A tryptophan sits on a β-strand beside a helix in our target, a GCN5-related N-acetyltransferase from Pseudomonadota. It offers a binder both a broad ring to lean on and a backbone to pair with.

The target sequence is: MLKNANLTITAWDGEILVGISRSLTDFAYVAYLADLAVDQQYQRTGIGKQLIEETKSRLRLECMIVLLAAPKANEYYGHIGFEHNPRAWTLKK

Our starting binder is a nanobody of 116 residues: QLQLVESGGGLVQAGGSMRLSCAASGTSSIGSIGWHRQAPGKQRELVAKIYLDDIDYDDSVKGRFTISRDNTKNTVYLQMNSLKVEDTAVYYCAATEYSYGFRLYWGQGTQVTVSS

Computed backbone of the complex, before any changes:
Amino acid sequence: MLKNANLTITAWDGEILVGISRSLTDFAYVAYLADLAVDQQYQRTGIGKQLIEETKSRLRLECMIVLLAAPKANEYYGHIGFEHNPRAWTLKK
Amino acid sequence: QLQLVESGGGLVQAGGSMRLSCAASGTSSIGSIGWHRQAPGKQRELVAKIYLDDIDYDDSVKGRFTISRDNTKNTVYLQMNSLKVEDTAVYYCAATEYSYGFRLYWGQGTQVTVSS
């Protein structure tokens, strides 16, 4: 489902969708990475990093990519170049 | 459609060296290109990749393996030095092609066997 995401990058092996990133962005200031998913059989192949790099390539140089990691994925993003940012705040509805 | 042809595998003694080649043909804009390997009983894993002038190596091969690319021939090489028995695997060339997103393509694989 791609509703409301305005920047979507897909990765394919033949006709199999093996990865996807979905972002909400103004292309200039910030991109919220709402979804990053890689097929389990294709993990450890570098697809996740490439999805992020292709997302970056559509953004202005100064545009920041921001995400809220699932608890089980919290260490993954550091390995691919993200930094923890203690200034993040969330507001529950 | 992007086609990848590997060459250079075979048998080598531990401590030795070997060079793999992967020729890419068939079209068009290549995104990333590199090498993966699959040892018996294990999942296929990244060895080395070139993407947008970035080169990534798996930690187990850093300092021993070198990936390089000849853009005039659309060929990528993997120079493997100081080979260890645990480097024994089928080595696959892999590349992505820009399309609607990007598409993964794999070579048929070449066996590298490191004997003690």
């Amino acid at each position: 489902m791609l509703k409301n995401a305005n920047l979507t990058i897909t990765a394919w092996d033949g006709e199999i969708l093996v990865g996807i990133s979905r972002s909400l962005t103004d292309f200039a200031y910030v991109a919220y990475l709402a979804d990053l998913a890689v097929d389990q059989q294709y993990q450890r192949t570098g697809i996740g990093k490439q999805l992020i790099e292709e997302t970056k390539s559509r953004l202005r140089l100064e545009c920041m990519i921001v995400l809220l990691a699932a608890p089980k994925a919290n260490e993954y993003y550091g390995h691919i170049g993200f930094e923890h940012n203690p200034r993040a705040w969330t507001l529950k509805k | 459609q992007l086609q990848l042809v590997e060459s250079g595998g075979g048998l080598v003694q531990a401590g030795g060296s070997m060079r793999l080649s992967c020729a890419a043909s068939g079209t068009s804009s290549i995104g990333s290109i590199g090498w993966h390997r699959q040892a018996p009983g294990k999942q296929r894993e990244l060895v080395a990749k070139i993407y947008l002038d970035d080169i990534d190596y798996d930690d187990s091969v850093k300092g021993r393996f070198t990936i390089s690319r000849d853009n005039t021939k659309n060929t990528v090489y993997l120079q493997m030095n100081s080979l260890k028995v645990e480097d024994t695997a089928v080595y696959y060339c892999a590349a992505t092609e820009y399309s609607y997103g990007f598409r993964l393509y794999w070579g048929q694989g070449t066996q590298v066997t490191v004997s003690s």

All structures here, and all verdicts on whether a mutation helps, harms or spares binding, are computed rather than measured.

The tryptophan is target W12. At the start, CDR3 residues F102 and L104 make backbone hydrogen bonds with its strand, at T10 and W12, while their side chains reach the target helix. The polar face of that helix, including Q50, E53 and E54, meets side chains from all three CDRs. The binder's framework holds the target loop at R44 and T45.

For the S32Y and T96L mutant, we'd expect weaker binding than for the running best, here the starting design. Binder S32 in CDR1 and T96 in CDR3 both hydrogen-bond to target Q50. The mutant cannot be placed reliably. Larger side chains may crowd the glutamine, but we cannot divide the blame.

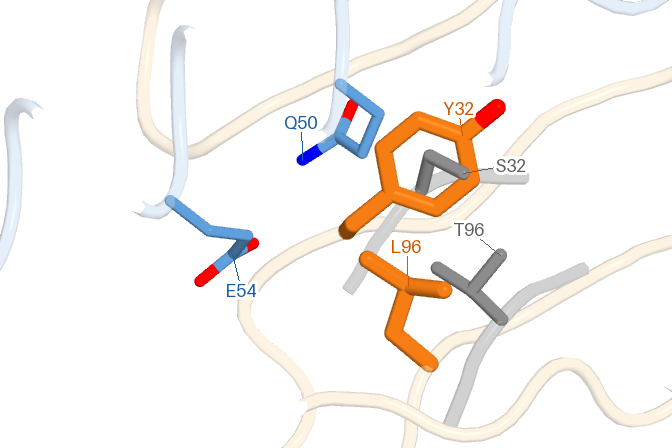
S32Y and T96L beside target Q50 and E54, with old side chains gray, new ones orange and target residues blue. These views use one predicted model apiece and draw its polar contacts as dashes; a bond that most other predictions lack is treated as absent in the text.

With G31L in CDR1, binding is expected to increase. The glycine only grazes target Q50, and the leucine brushes both Q50 and E54, while binder Y98 loses its hold on E54. These light contacts do not readily explain the gain. G31L joins the running best.

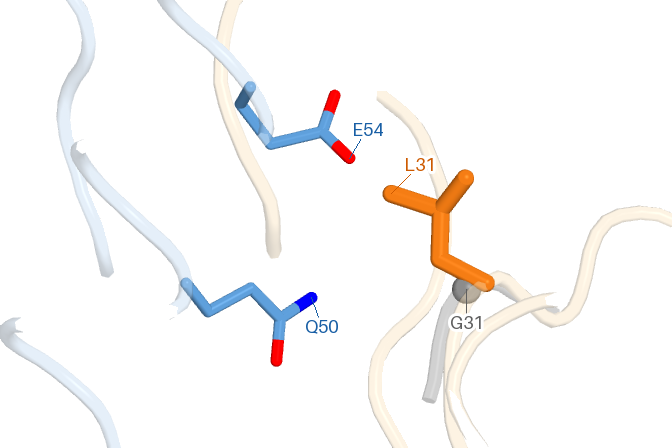
G31L with target Q50 and E54.

The CDR3 pair T96S and F102I is predicted to enhance affinity. Serine keeps the hydrogen bond to target Q50 but gives up threonine's packing. Isoleucine loses target I47 yet retains the backbone pairing and still nestles among I9, A11, Q50, L51 and E54. Elsewhere, binder Y98 settles against target R58 and binder L104 against W12, while binder S32 and R103 lose hydrogen bonds. Smaller side chains may let the loop seat better, though neither earns the credit alone. Both are carried forward.

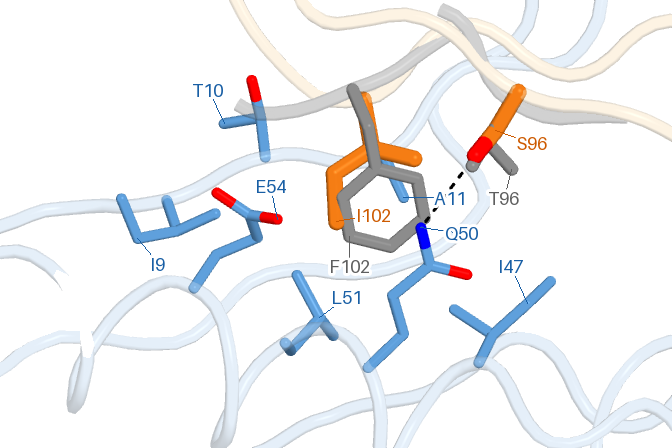
T96S and F102I among target I9, T10, A11, I47, Q50, L51 and E54.

Consider Y51R in CDR2, which leaves predicted binding about the same. Tyrosine lies against target Q50 and E53 and hydrogen-bonds to E54. Arginine loses the Q50 contact but forms salt bridges with both glutamates. Charged groups must shed water to pair, which may cancel the benefit. We keep Y51.

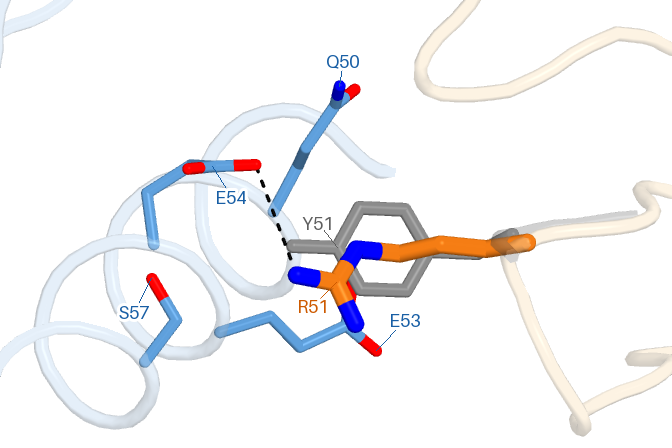
Y51R with target Q50, E53, E54 and S57.

For the CDR3 mutant Y98S and G101V, we'd expect far weaker binding than the running best's. Binder Y98 rests on target R58 and hydrogen-bonds to it, whereas serine bonds to E54 instead. Valine packs against target W12, which glycine only skimmed, and binder Y100 gains contacts with target L7, I9 and T10. Losing R58 or distorting the loop could outweigh these additions. Neither mutation is kept.

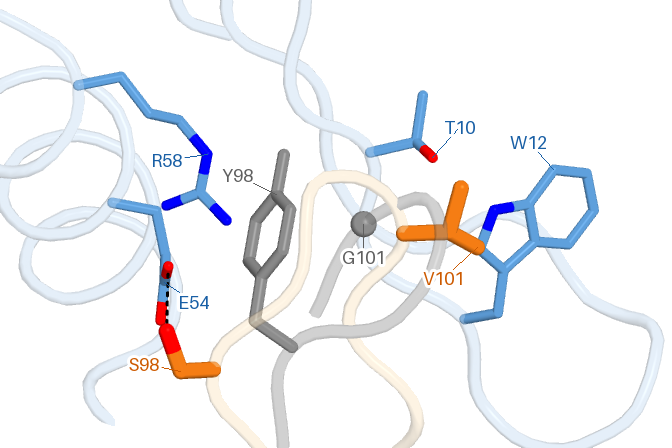
Y98S and G101V with target T10, W12, E54 and R58, the old binder laid onto the new pose.

Once L31G returns glycine to CDR1, binding is expected to fall sharply. In the running best, L31 now packs against target E54, and without it no dependable complex emerges. Leucine probably covers the hydrocarbon part of the glutamate, and it may also steady the loop. It stays.

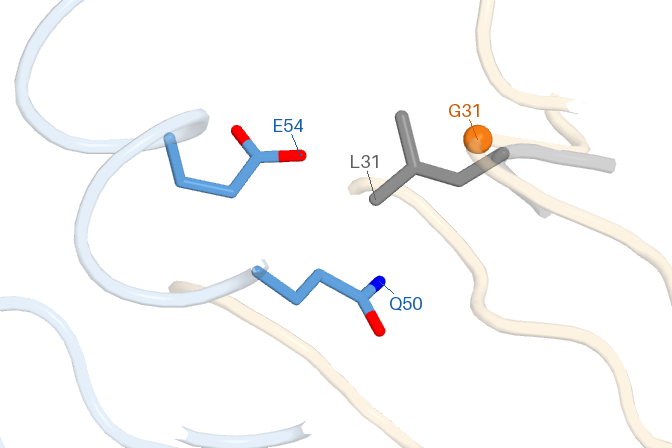
L31G with target Q50 and E54.

The combination of L31N and Y98H is predicted to lower affinity greatly, and is set aside. It replaces the binder's partners for target E54 and R58 with smaller or more polar groups. Packing along the helix may suffer, but the mutant's position is too uncertain to show new contacts.

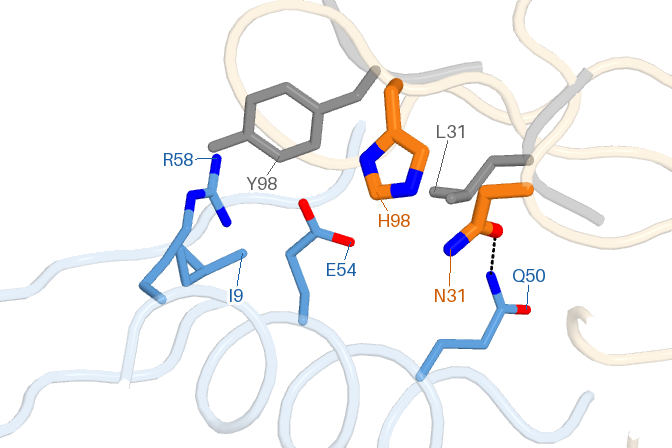
L31N and Y98H with target I9, Q50, E54 and R58.

Take L104R in CDR3, which makes modelled binding far worse. Leucine pairs its backbone with target W12 and tucks its side chain against W12 and I47. The mutant finds no convincing fit, plausibly because a long, charged side chain suits this greasy patch poorly. We retain L104.

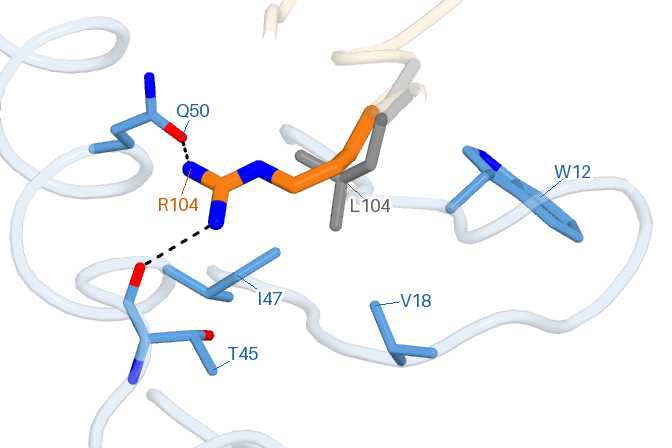
L104R with target W12, V18, T45, I47 and Q50.

For S32H in CDR1 with R103Y in CDR3, we'd expect much weaker binding. Binder S32 now only grazes target Q50, while R103 lies against target W12. A rigid ring might be hard to accommodate at either position, but without a trustworthy structure we cannot say which. The running best stands.

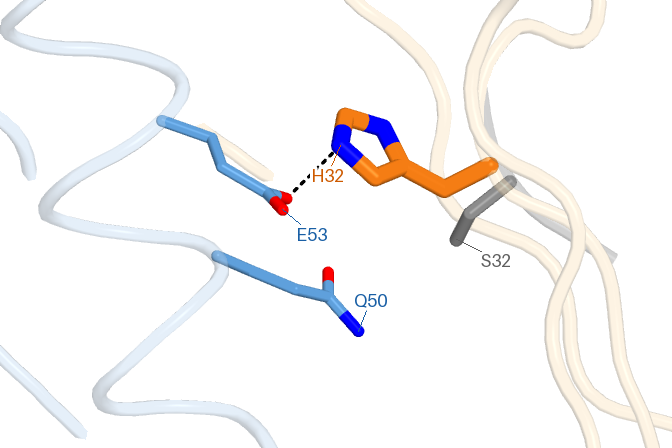
S32H with target Q50 and E53.

Once Y98R is introduced, binding is expected to decrease. Arginine gains a salt bridge to target E54, and binder R103 regains a hydrogen bond to the backbone of target G14. However, tyrosine's packing and hydrogen bond with target R58 give way to one positive charge close to another. That exchange probably costs more than the new bonds repay, and Y98 stays.

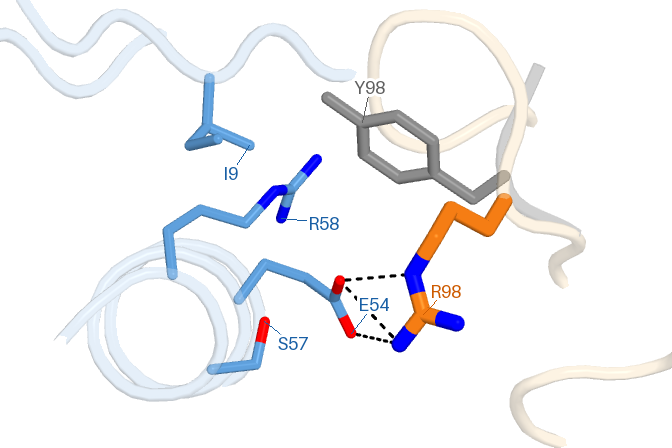
Y98R with target I9, E54, S57 and R58.

The CDR2 mutation L52G is predicted to enhance affinity. Neither leucine nor glycine makes lasting contact with the target, so the contacts give no explanation. Glycine might ease the turn next to binder Y51, but that is conjecture. L52G enters the running best.

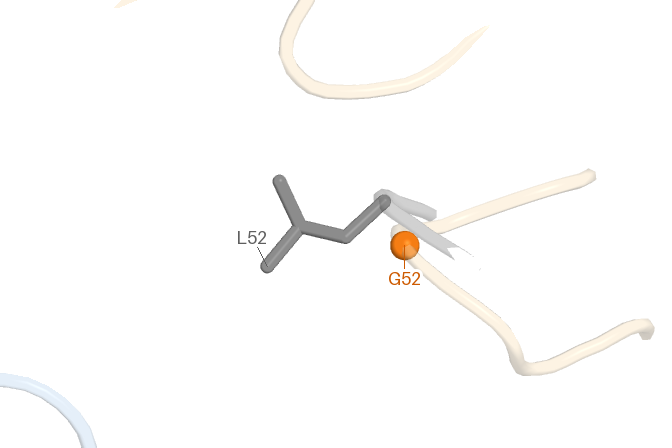
L52G, with no target residue near enough to draw.

Consider I102N, which greatly worsens computed binding. Isoleucine sits between strand and helix, touching the target's hydrophobic I9, A11 and L51. Asparagine is similar in size, yet the mutant has no well-defined binding mode. Since phenylalanine also fits here, the likely problem is burying a polar amide. We keep I102.

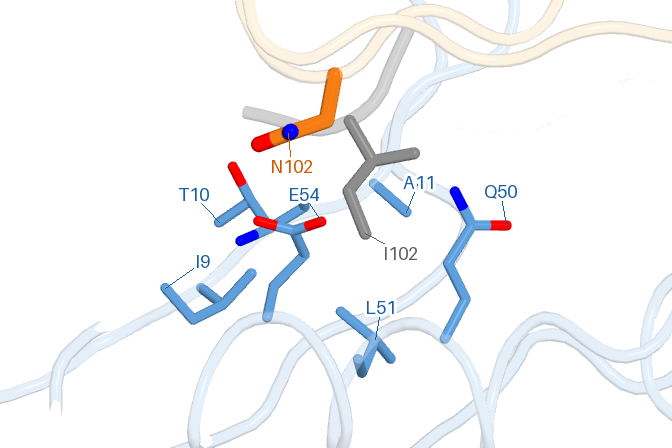
I102N laid onto the earlier design's pose, with target I9, T10, A11, Q50, L51 and E54.

For Y100F in CDR3, we'd expect binding on par with the running best's. Either ring makes only glancing contact with target T10 and W12, so the hydroxyl appears dispensable. Y100 remains.

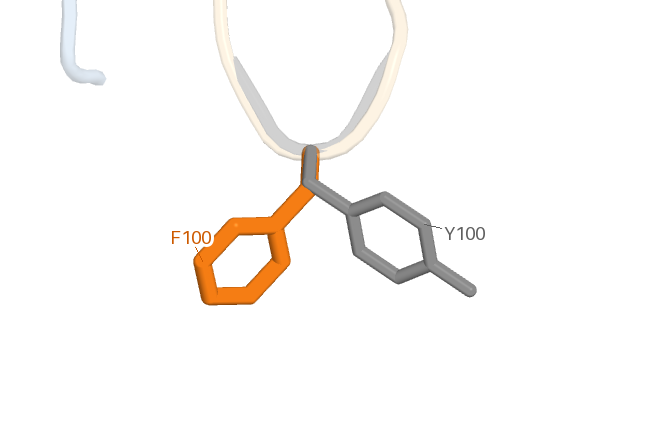
Y100F, with no target residue close enough to be shown.

With L31N alone, binding is expected to drop steeply. Asparagine gains a hydrogen bond to target Q50 but gives up leucine's packing against E54. Together with the glycine result, this suggests that nonpolar bulk matters more here than an added polar bond. L31 is retained.

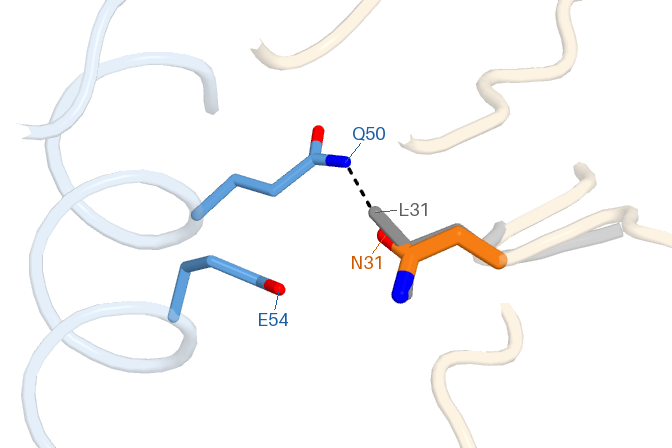
L31N with target Q50 and E54.

The CDR2 mutation D56E is predicted to preserve affinity. Both acids form a salt bridge with target K49, and the longer glutamate also packs against it. Meanwhile the binder's own K49 loses its hydrogen bond to the backbone of target T45. The changes may offset each other, and D56 stays.

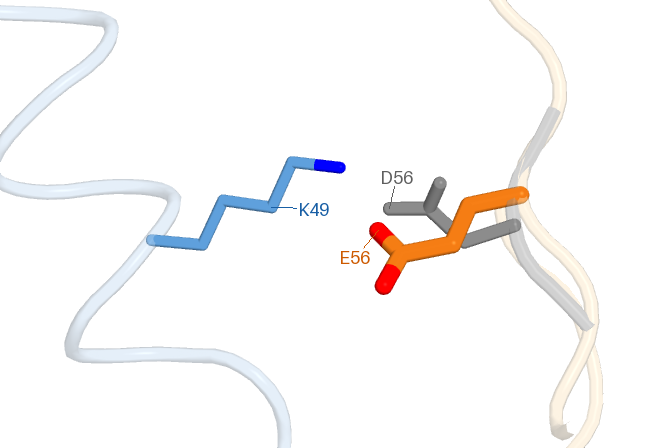
D56E with target K49.

Now take Y98S by itself, which makes predicted binding far worse and is not kept. Serine is presumably too short to replace tyrosine against target R58, although the mutant yields no reliable structure. This mutation is therefore damaging even without G101V, whose own effect remains unknown.

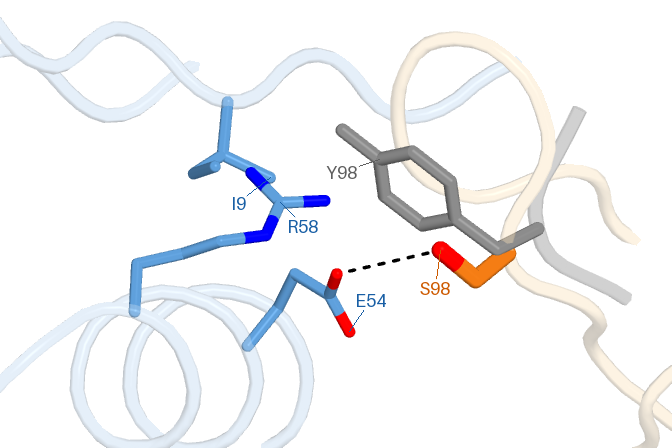
Y98S with target I9, E54 and R58.

The best design overall carries G31L, L52G, T96S and F102I. It is predicted to bind far better than the start, and its interface is modelled with confidence.

Its sequence is: QLQLVESGGGLVQAGGSMRLSCAASGTSSILSIGWHRQAPGKQRELVAKIYGDDIDYDDSVKGRFTISRDNTKNTVYLQMNSLKVEDTAVYYCAASEYSYGIRLYWGQGTQVTVSS

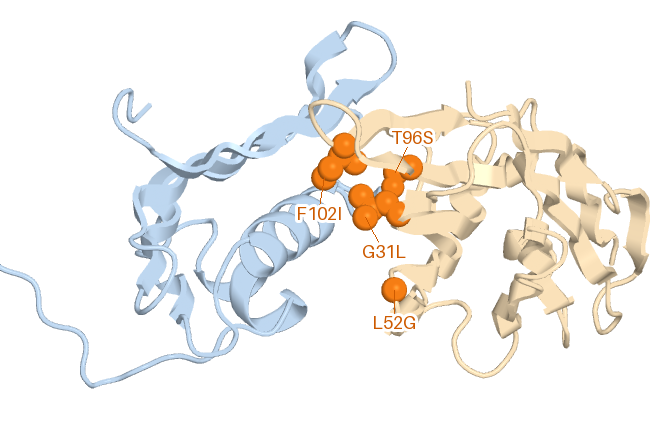
The whole final complex, with the target pale blue, the binder pale orange and side chains that differ from the start as orange spheres.

What does this target want? The predictions favor a CDR3 that pairs its backbone with target T10 and W12 and sets hydrophobic side chains, I102 and L104, between strand and helix. Along the helix they favor leucine at binder position 31 against target E54, tyrosine at 98 against target R58, and a small hydroxyl side chain at 96 for target Q50, though position 96 only ever changes alongside another. Binder H36, E45 and L46 hold the target's R44 and T45 loop, a contact these mutants leave untested.

In CDR2, glycine is preferred to leucine at 52, while 51 accepts tyrosine or arginine and 56 either acid. The predictions argue against polar or charged replacements at binder positions 31, 102 and 104, a short or positive side chain at 98 and, less certainly, bulk at 32. On this surface, a new hydrogen bond or salt bridge seldom appears to be worth the packing it displaces.